# A helical minibinder on an SGNH hydrolase-type esterase

The surface covered by the binder was made largely of loops, bordered by parts of helices and strands, and it mixed hydrophobic patches with charged side chains. It belonged to a bacterial SGNH hydrolase-type esterase domain-containing protein, against which a 64-residue minibinder laid two helices.

Target sequence: MNSSYDNSLTKYADGMAISYKLISDLSYCMENINTHFSFVGGRINFSLLNDTKFVDSDHENISFDATNFIKSLLDNRICRNDDVVIYMGDSLTNNGYEFCLNDLLKIIPFIVREIPQHHYVLFKDFKKIIYISFENEIKFGVIN

Starting binder: MAEISDDGFNLWYMFGERYLQKLLSESDPSEEEVERLIREVEEMIEEEEERRRELWRRWRRRRR

Predicted structure:
């Protein structure tokens, strides 16, 4: 079932002609997250990941900083424009949204500005993850 | 704040439950240790909820 934030996200994506695949059943993603990632409380534990990158942002800059963070991963060849990722919000959106990374770049400024939750971007290889917290922390890591 | 949907998918509860399950499975805790670990994880989740509510209040104010 869609929340108002799910509807806002898809309305924006459709209006911008951004391609995505809706994932209404996240059980497979959650199985892989549980298998490959560790937790501390209600969050993924980034201190146990490899090749970590961290940026602290703020409310005014989060759209710009999140976009540039992802572009930096591309520029350093850590990921590719045609990589497939799954966006999941931690509370306000009910669905996952599969994007080509290039398409995620078009919508991530909207997502981080307009949906007040923690944001997870899981690469479909289940090895790389991007996290953007409601506190405007931006993190990347790779499983061991 | 827009309320968290009752039908909403809440990853932090799911992650907290998995964190607790891992703590319990990695040790062979006594009954007292089990109750302590449950309380500690529940407290971590409750702190996340309170922090989340504060952030939502600030976020709504900034949008005005």
């Amino acid at each position: 079932m869609n929340s108002s934030y799910d509807n806002s996200l898809t309305k924006y994506a459709d209006g911008m002609a951004i391609s995505y695949k809706l994932i209404s059943d996240l059980s497979y993603c959650m199985e892989n997250i549980n298998t490959h990632f560790s937790f501390v409380g209600g969050r993924i534990n980034f201190s146990l990941l490899n090749d970590t990158k961290f940026v602290d942002s703020d409310h005014e800059n989060i759209s710009f900083d999140a976009t540039n963070f992802i572009k930096s991963l591309l520029d350093n060849r850590i990921c590719r424009n045609d990589d497939v990722v799954i966006y999941m919000g931690d509370s306000l959106t009910n669905n996952g949204y599969e994007f080509c990374l290039n398409d995620l770049l078009k919508i991530i400024p909207f997502i981080v500005r307009e949906i007040p939750q923690h944001h997870y971007v899981l690469f479909k290889d289940f090895k790389k993850i991007i996290y953007i917290s409601f506190e405007n922390e931006i993190k990347f890591g790779v499983i061991n | 704040m827009a309320e968290i949907s009752d039908d909403g998918f809440n990853l932090w509860y799911m992650f907290g439950e998995r964190y607790l399950q891992k703590l319990l499975s990695e040790s062979d805790p006594s009954e007292e240790e089990v109750e302590r670990l449950i309380r500690e994880v529940e407290e971590m989740i409750e702190e996340e909820e309170e922090r989340r509510r504060e952030l939502w209040r600030r976020w709504r104010r900034r949008r005005r």

Every structure here, and every gain, loss or tie in binding, was computed rather than measured.

The binder's first helix lay across target M30, the target loop from F39 to I44, and target D90. Its second helix ran from that same loop toward target H118, F134 and P116. Each variant was made from the best design so far, called the parent.

## The charged center and the aromatic face

The replacement R51G removed a second-helix arginine that formed a salt bridge with target E135, close to the like charge of target R43. With it, the modelled complex seemed more loosely bound. Glycine made no lasting contact, and new packing by binder I4 and W56 on target L92 did not compensate. Both the lost bridge and glycine's poor helix propensity may have mattered.

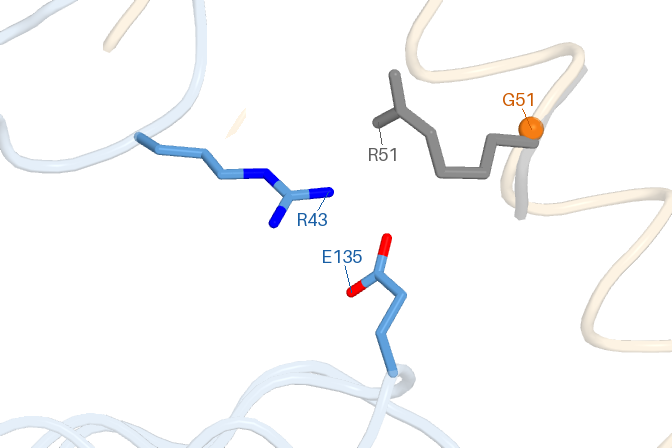
R51G beside target R43 and E135, with the old side chain in gray, the new in orange and target residues in blue. In every panel, a dashed line is a polar contact in that particular model; some don't hold up in repeat predictions, and the text doesn't count them.

K22R and E48H came together. Binder K22 had hydrogen-bonded to target S38, while binder E48 paired with target R43 and hydrogen-bonded to target H118. Predicted binding was severely impaired. The binder could not be placed reliably; I suspected the lost negative charge, though neither replacement was isolated.

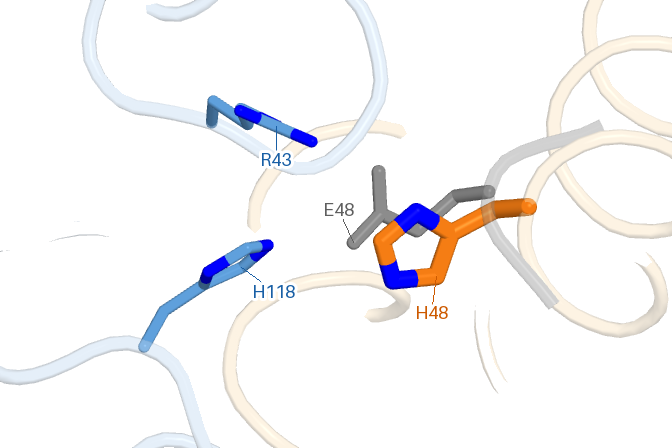
E48H overlaid on the parent's pose, with target R43 and H118.

F15T and W59L altered an aromatic residue on each helix. Binder F15 sat among target M30, I33, F39, G42, R43, I44 and Y120, and binder W59 covered target E114, P116 and F134. With this pair, the binder was expected to fall far short of the parent. No convincing arrangement emerged, plausibly because smaller side chains left one or both surfaces poorly covered.

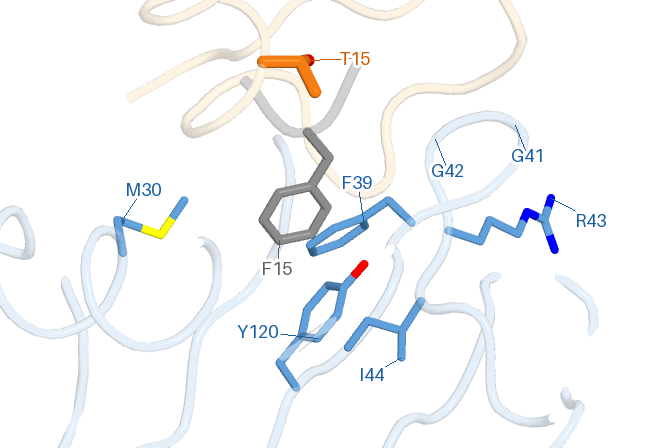
F15T among target M30, F39, I44 and Y120.

R18F replaced a first-helix arginine resting on target N34 and F39. The variant was the stronger predicted binder and became the parent. Phenylalanine kept both partners, while binder K22 left target S38 for the backbone of target N34 and the side of target F39. A ring probably suited this partly aromatic patch better than a flexible, charged chain.

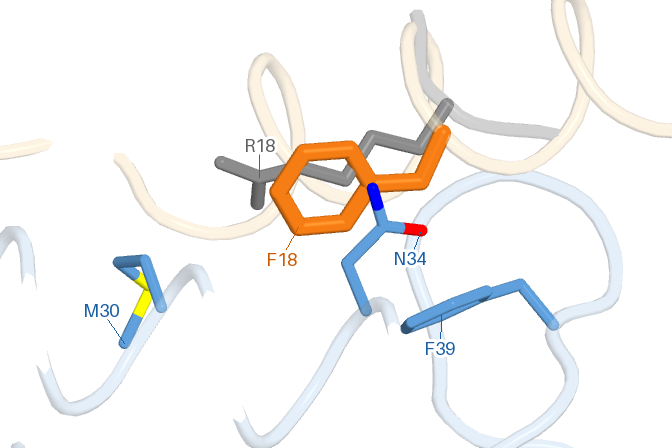
R18F with target M30, N34 and F39.

## The first helix and its neighboring loops

N10V changed an asparagine near the start of the first helix that only grazed target D90 and S91. It came out about level with the parent in the prediction and was not kept. Valine still only brushed target D90, which suggested that neither short side chain contributed much.

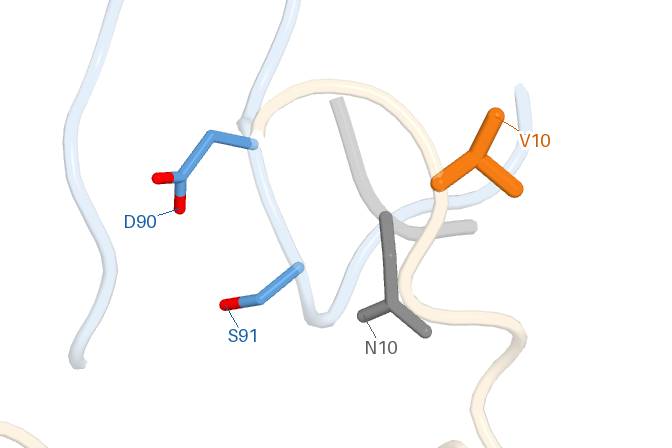
N10V near target D90 and S91.

D7E, at a loop position without lasting target contact, was paired with F15H, in the pocket lined by target I33, F39, I44 and Y120. The modelled complex seemed much more loosely bound. Its geometry was unresolved, but the more polar histidine was the likelier cause, being costly to bury among hydrophobic groups.

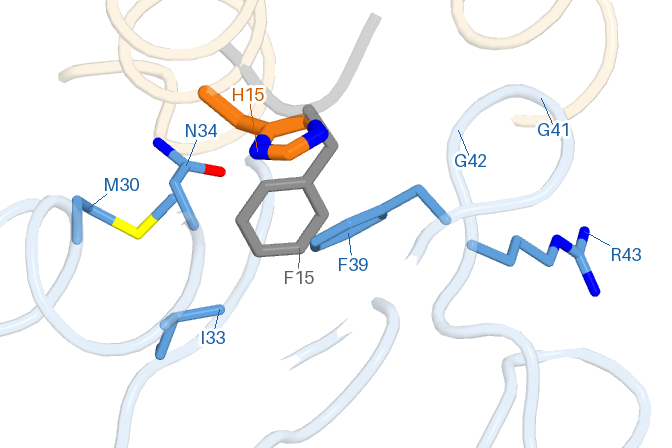
F15H with target M30, I33, F39 and G42.

G8V changed a loop glycine that stood clear of the target, and M44Y a second-helix methionine lying on target V40 and G41. Computed binding was greatly impaired. There was no dependable structure to inspect. Tyrosine may have crowded the target loop, or valine may have restricted a turn in the binder.

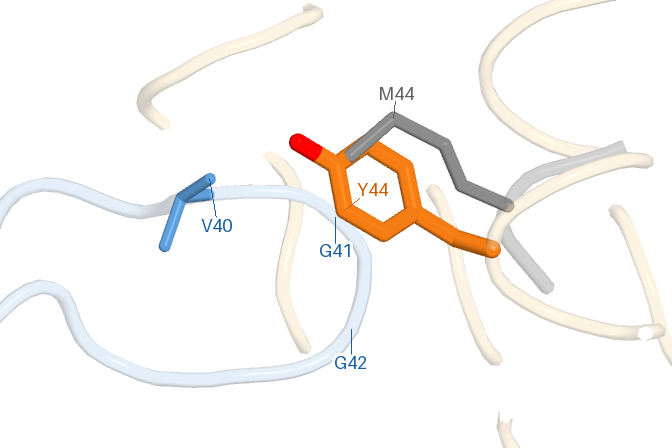
M44Y overlaid on the parent's pose, beside target V40, G41 and G42.

## The margins of the interface

L55Q replaced a second-helix leucine that leaned on target F134 and E135. Carrying glutamine, the binder was expected to underperform the parent. Both contacts survived, so the difference probably lay in their quality: an amide is a poorer hydrophobic partner for a phenyl ring than leucine is.

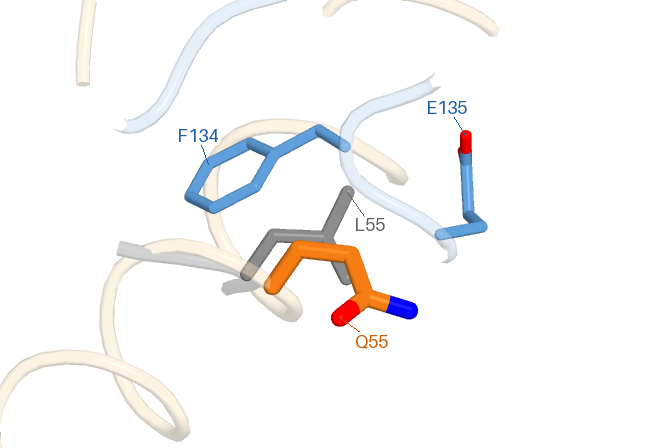
L55Q against target F134 and E135.

A2V and N10R changed an N-terminal alanine with no regular partner and the asparagine skimming target D90 and S91. This variant was predicted to be the stronger binder, and both replacements were carried forward. Arginine now rested against target S91, while valine still had no stable contact. Arginine's reach, and perhaps its charge near target D90, could explain the gain, although a contribution from valine could not be excluded.

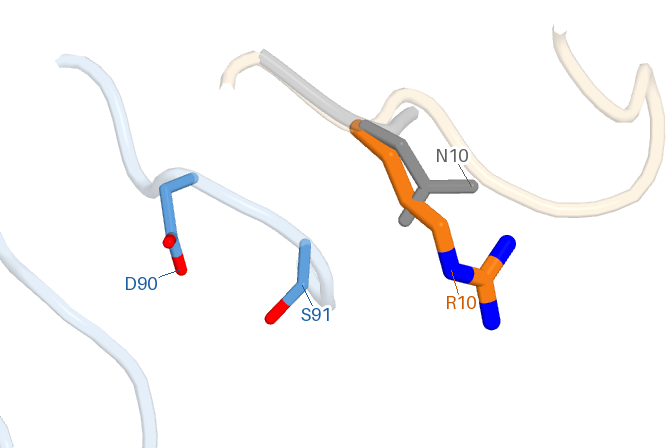
N10R beside target D90 and S91.

I45V shortened a second-helix residue in glancing contact with target G41 and G42. The prediction put it level with the parent, which was retained. Valine had no persistent contact, so the missing methyl group had apparently added little.

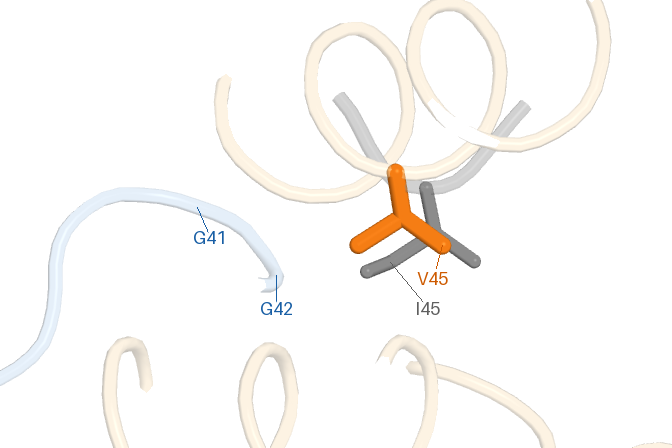
I45V near target G41 and G42.

## The salt bridges and the target's glycine-rich loop

K22Y replaced the lysine touching target N34 and F39, and E48R the glutamate engaging target R43 and H118. With both, the computed complex seemed far looser. No trustworthy placement was found. Reversing the charge beside target R43 would be expected to turn attraction into repulsion, though tyrosine may have added to the damage.

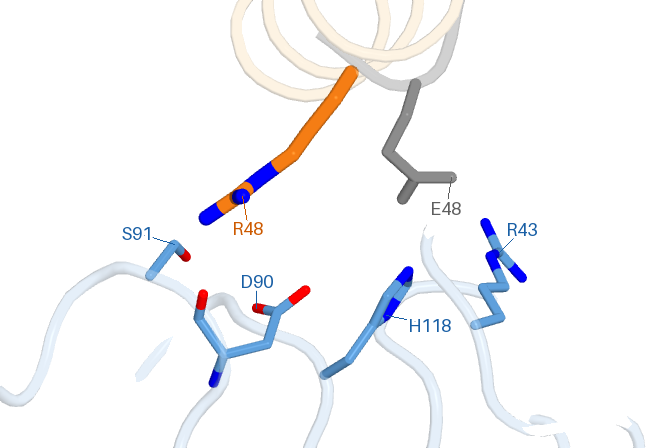
E48R overlaid on the parent's pose, with target R43, D90, S91 and H118.

R52W and R63Y exchanged two second-helix arginines for aromatics. Binder R52 had formed a salt bridge with target D90 and hydrogen bonds with target S91 and H118; binder R63 had paired with target E114. Predicted binding was sharply impaired. The new contacts could not be assigned, but neither ring could supply a positive charge, a likely reason for the loss.

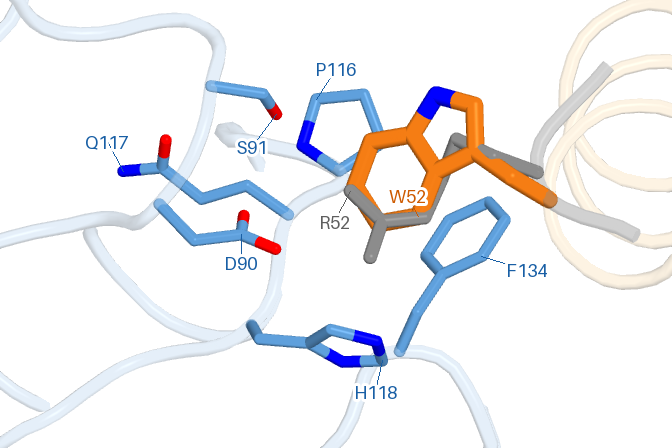
R52W among target D90, S91, H118 and F134.

Y19G removed the first-helix ring spread over target F39, V40 and G41. Without it, the binder was expected to trail the parent badly. The complex no longer had a well-defined pose. This single replacement implicated the position directly, presumably through lost packing, a less stable helix, or both.

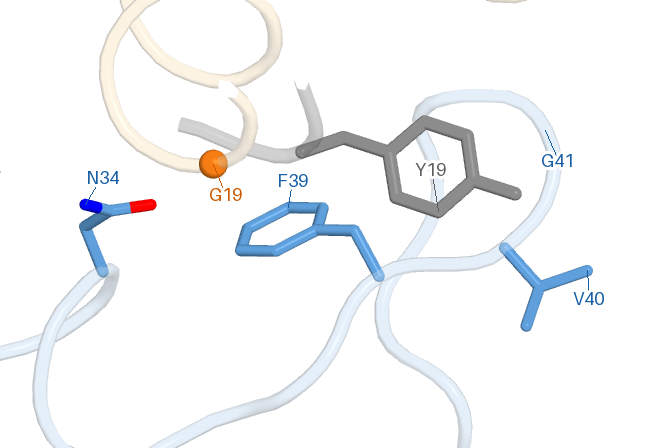
Y19G with target N34, F39, V40 and G41.

F15P changed the ring pocketed by target I33, F39 and I44, while E48D shortened the acid paired with target R43. The variant was by far the weaker binder in the prediction. Its position on the target was uncertain. Proline could have disrupted the helix and emptied the pocket, and aspartate might not have reached its partner.

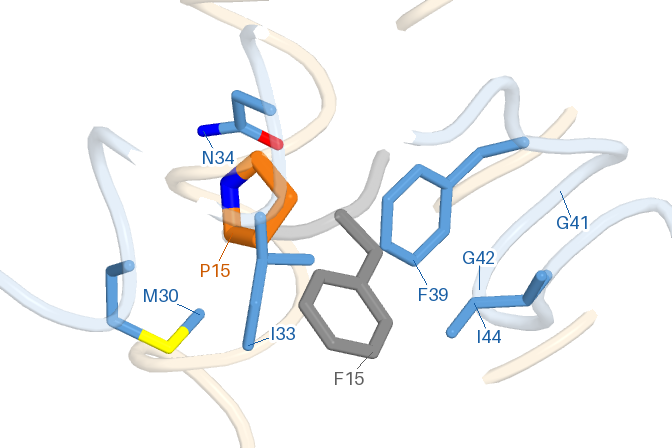
F15P among target M30, I33, F39 and I44.

R51A and R52L replaced the adjacent arginines that bridged to target E135 and D90, respectively. The pair came out far behind the parent in computed binding. No reliable contacts could be read, but the result fitted the earlier suggestions that these target acids favored positive partners.

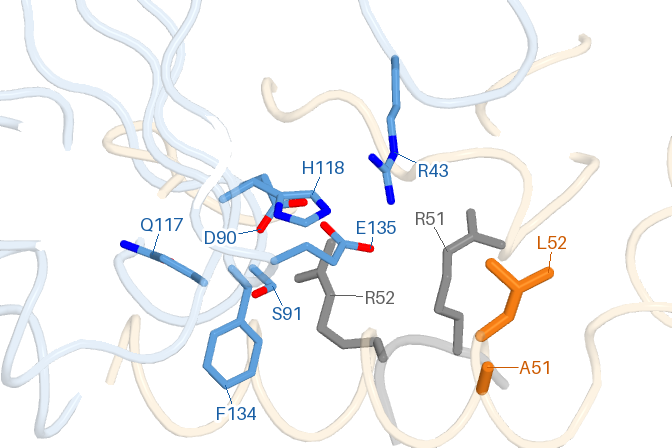
R51A and R52L overlaid on the parent's pose, with target D90, H118, F134 and E135.

## The target loops beneath the first helix

G8S changed the loop glycine that lacked a steady partner, and W12M the first-helix tryptophan lying on target G42, D90 and S91. With these, the modelled complex seemed more tightly bound, and the variant became the parent. Serine only brushed target S91, but binder M12 made a backbone hydrogen bond with target D90, and binder F9 left target L26 to make another with target S91. Binder L11 traded target Y120 for target M88, and binder R10 lost its packing on target S91. A slimmer side chain may have let the backbones approach, though the serine could also have reshaped the loop.

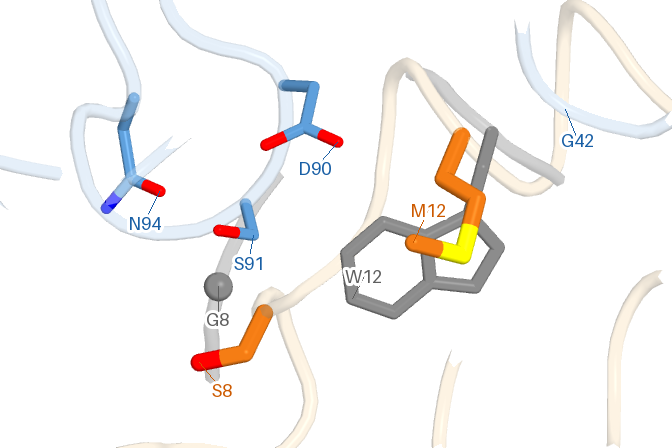
G8S and W12M with target G42, D90, S91 and N94.

Y19W enlarged the ring on target F39, V40 and G41, and I45V trimmed the isoleucine now resting on target G41. Predicted binding was heavily impaired. The binder found no clear seat. Since I45V alone had been neutral in an earlier parent, tryptophan was the likelier cause, perhaps being too bulky for this loop.

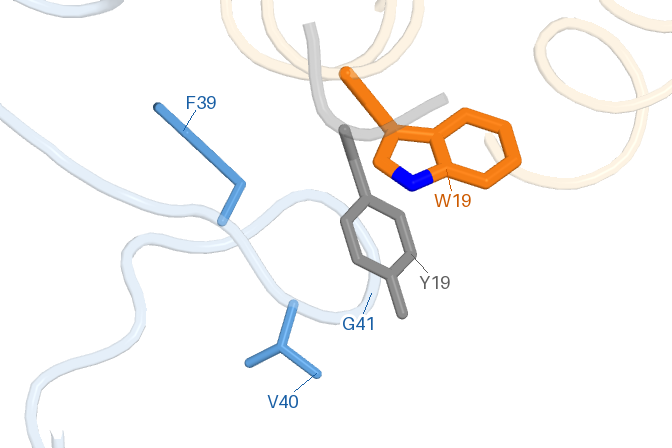
Y19W over target F39, V40 and G41.

## The interface as a whole

The best design carried A2V, G8S, N10R, W12M and R18F. It was predicted to bind far better than the starting design, with a confidently modelled interface.

Final binder: MVEISDDSFRLMYMFGEFYLQKLLSESDPSEEEVERLIREVEEMIEEEEERRRELWRRWRRRRR

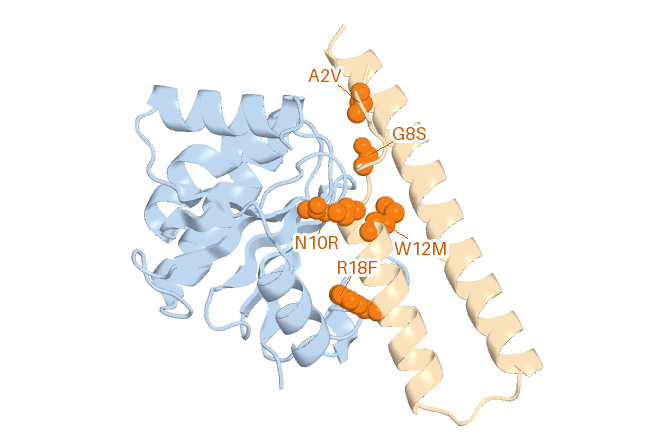
The final complex, with the target in pale blue, the binder in pale orange and side chains changed from the start as orange spheres.

In this model, binder V2 reached target Y5 and L92, and binder R10 hydrogen-bonded to the backbone of target N94.

On the binder's first helix, the predictions favored an aromatic face around target F39: phenylalanine at 15 and 18, and tyrosine at 19. Toward the N-terminus they favored backbone hydrogen bonds to target D90 and S91, which increased when serine 8 and methionine 12 came in together. On the second helix they favored hydrophobic methionine at 44 and leucine at 55, glutamate at 48 facing target R43, and arginines at 51 and 52 facing target E135 and D90. Binder W59 and R63 extended that face, although the evidence for them, as for positions 15, 44, 48 and 52, came only from paired replacements.

The predictions argued against glycine or proline at helical contact positions, polar groups on the hydrophobic patches, larger rings against the target's glycine-rich loop, and removing or reversing the paired charges.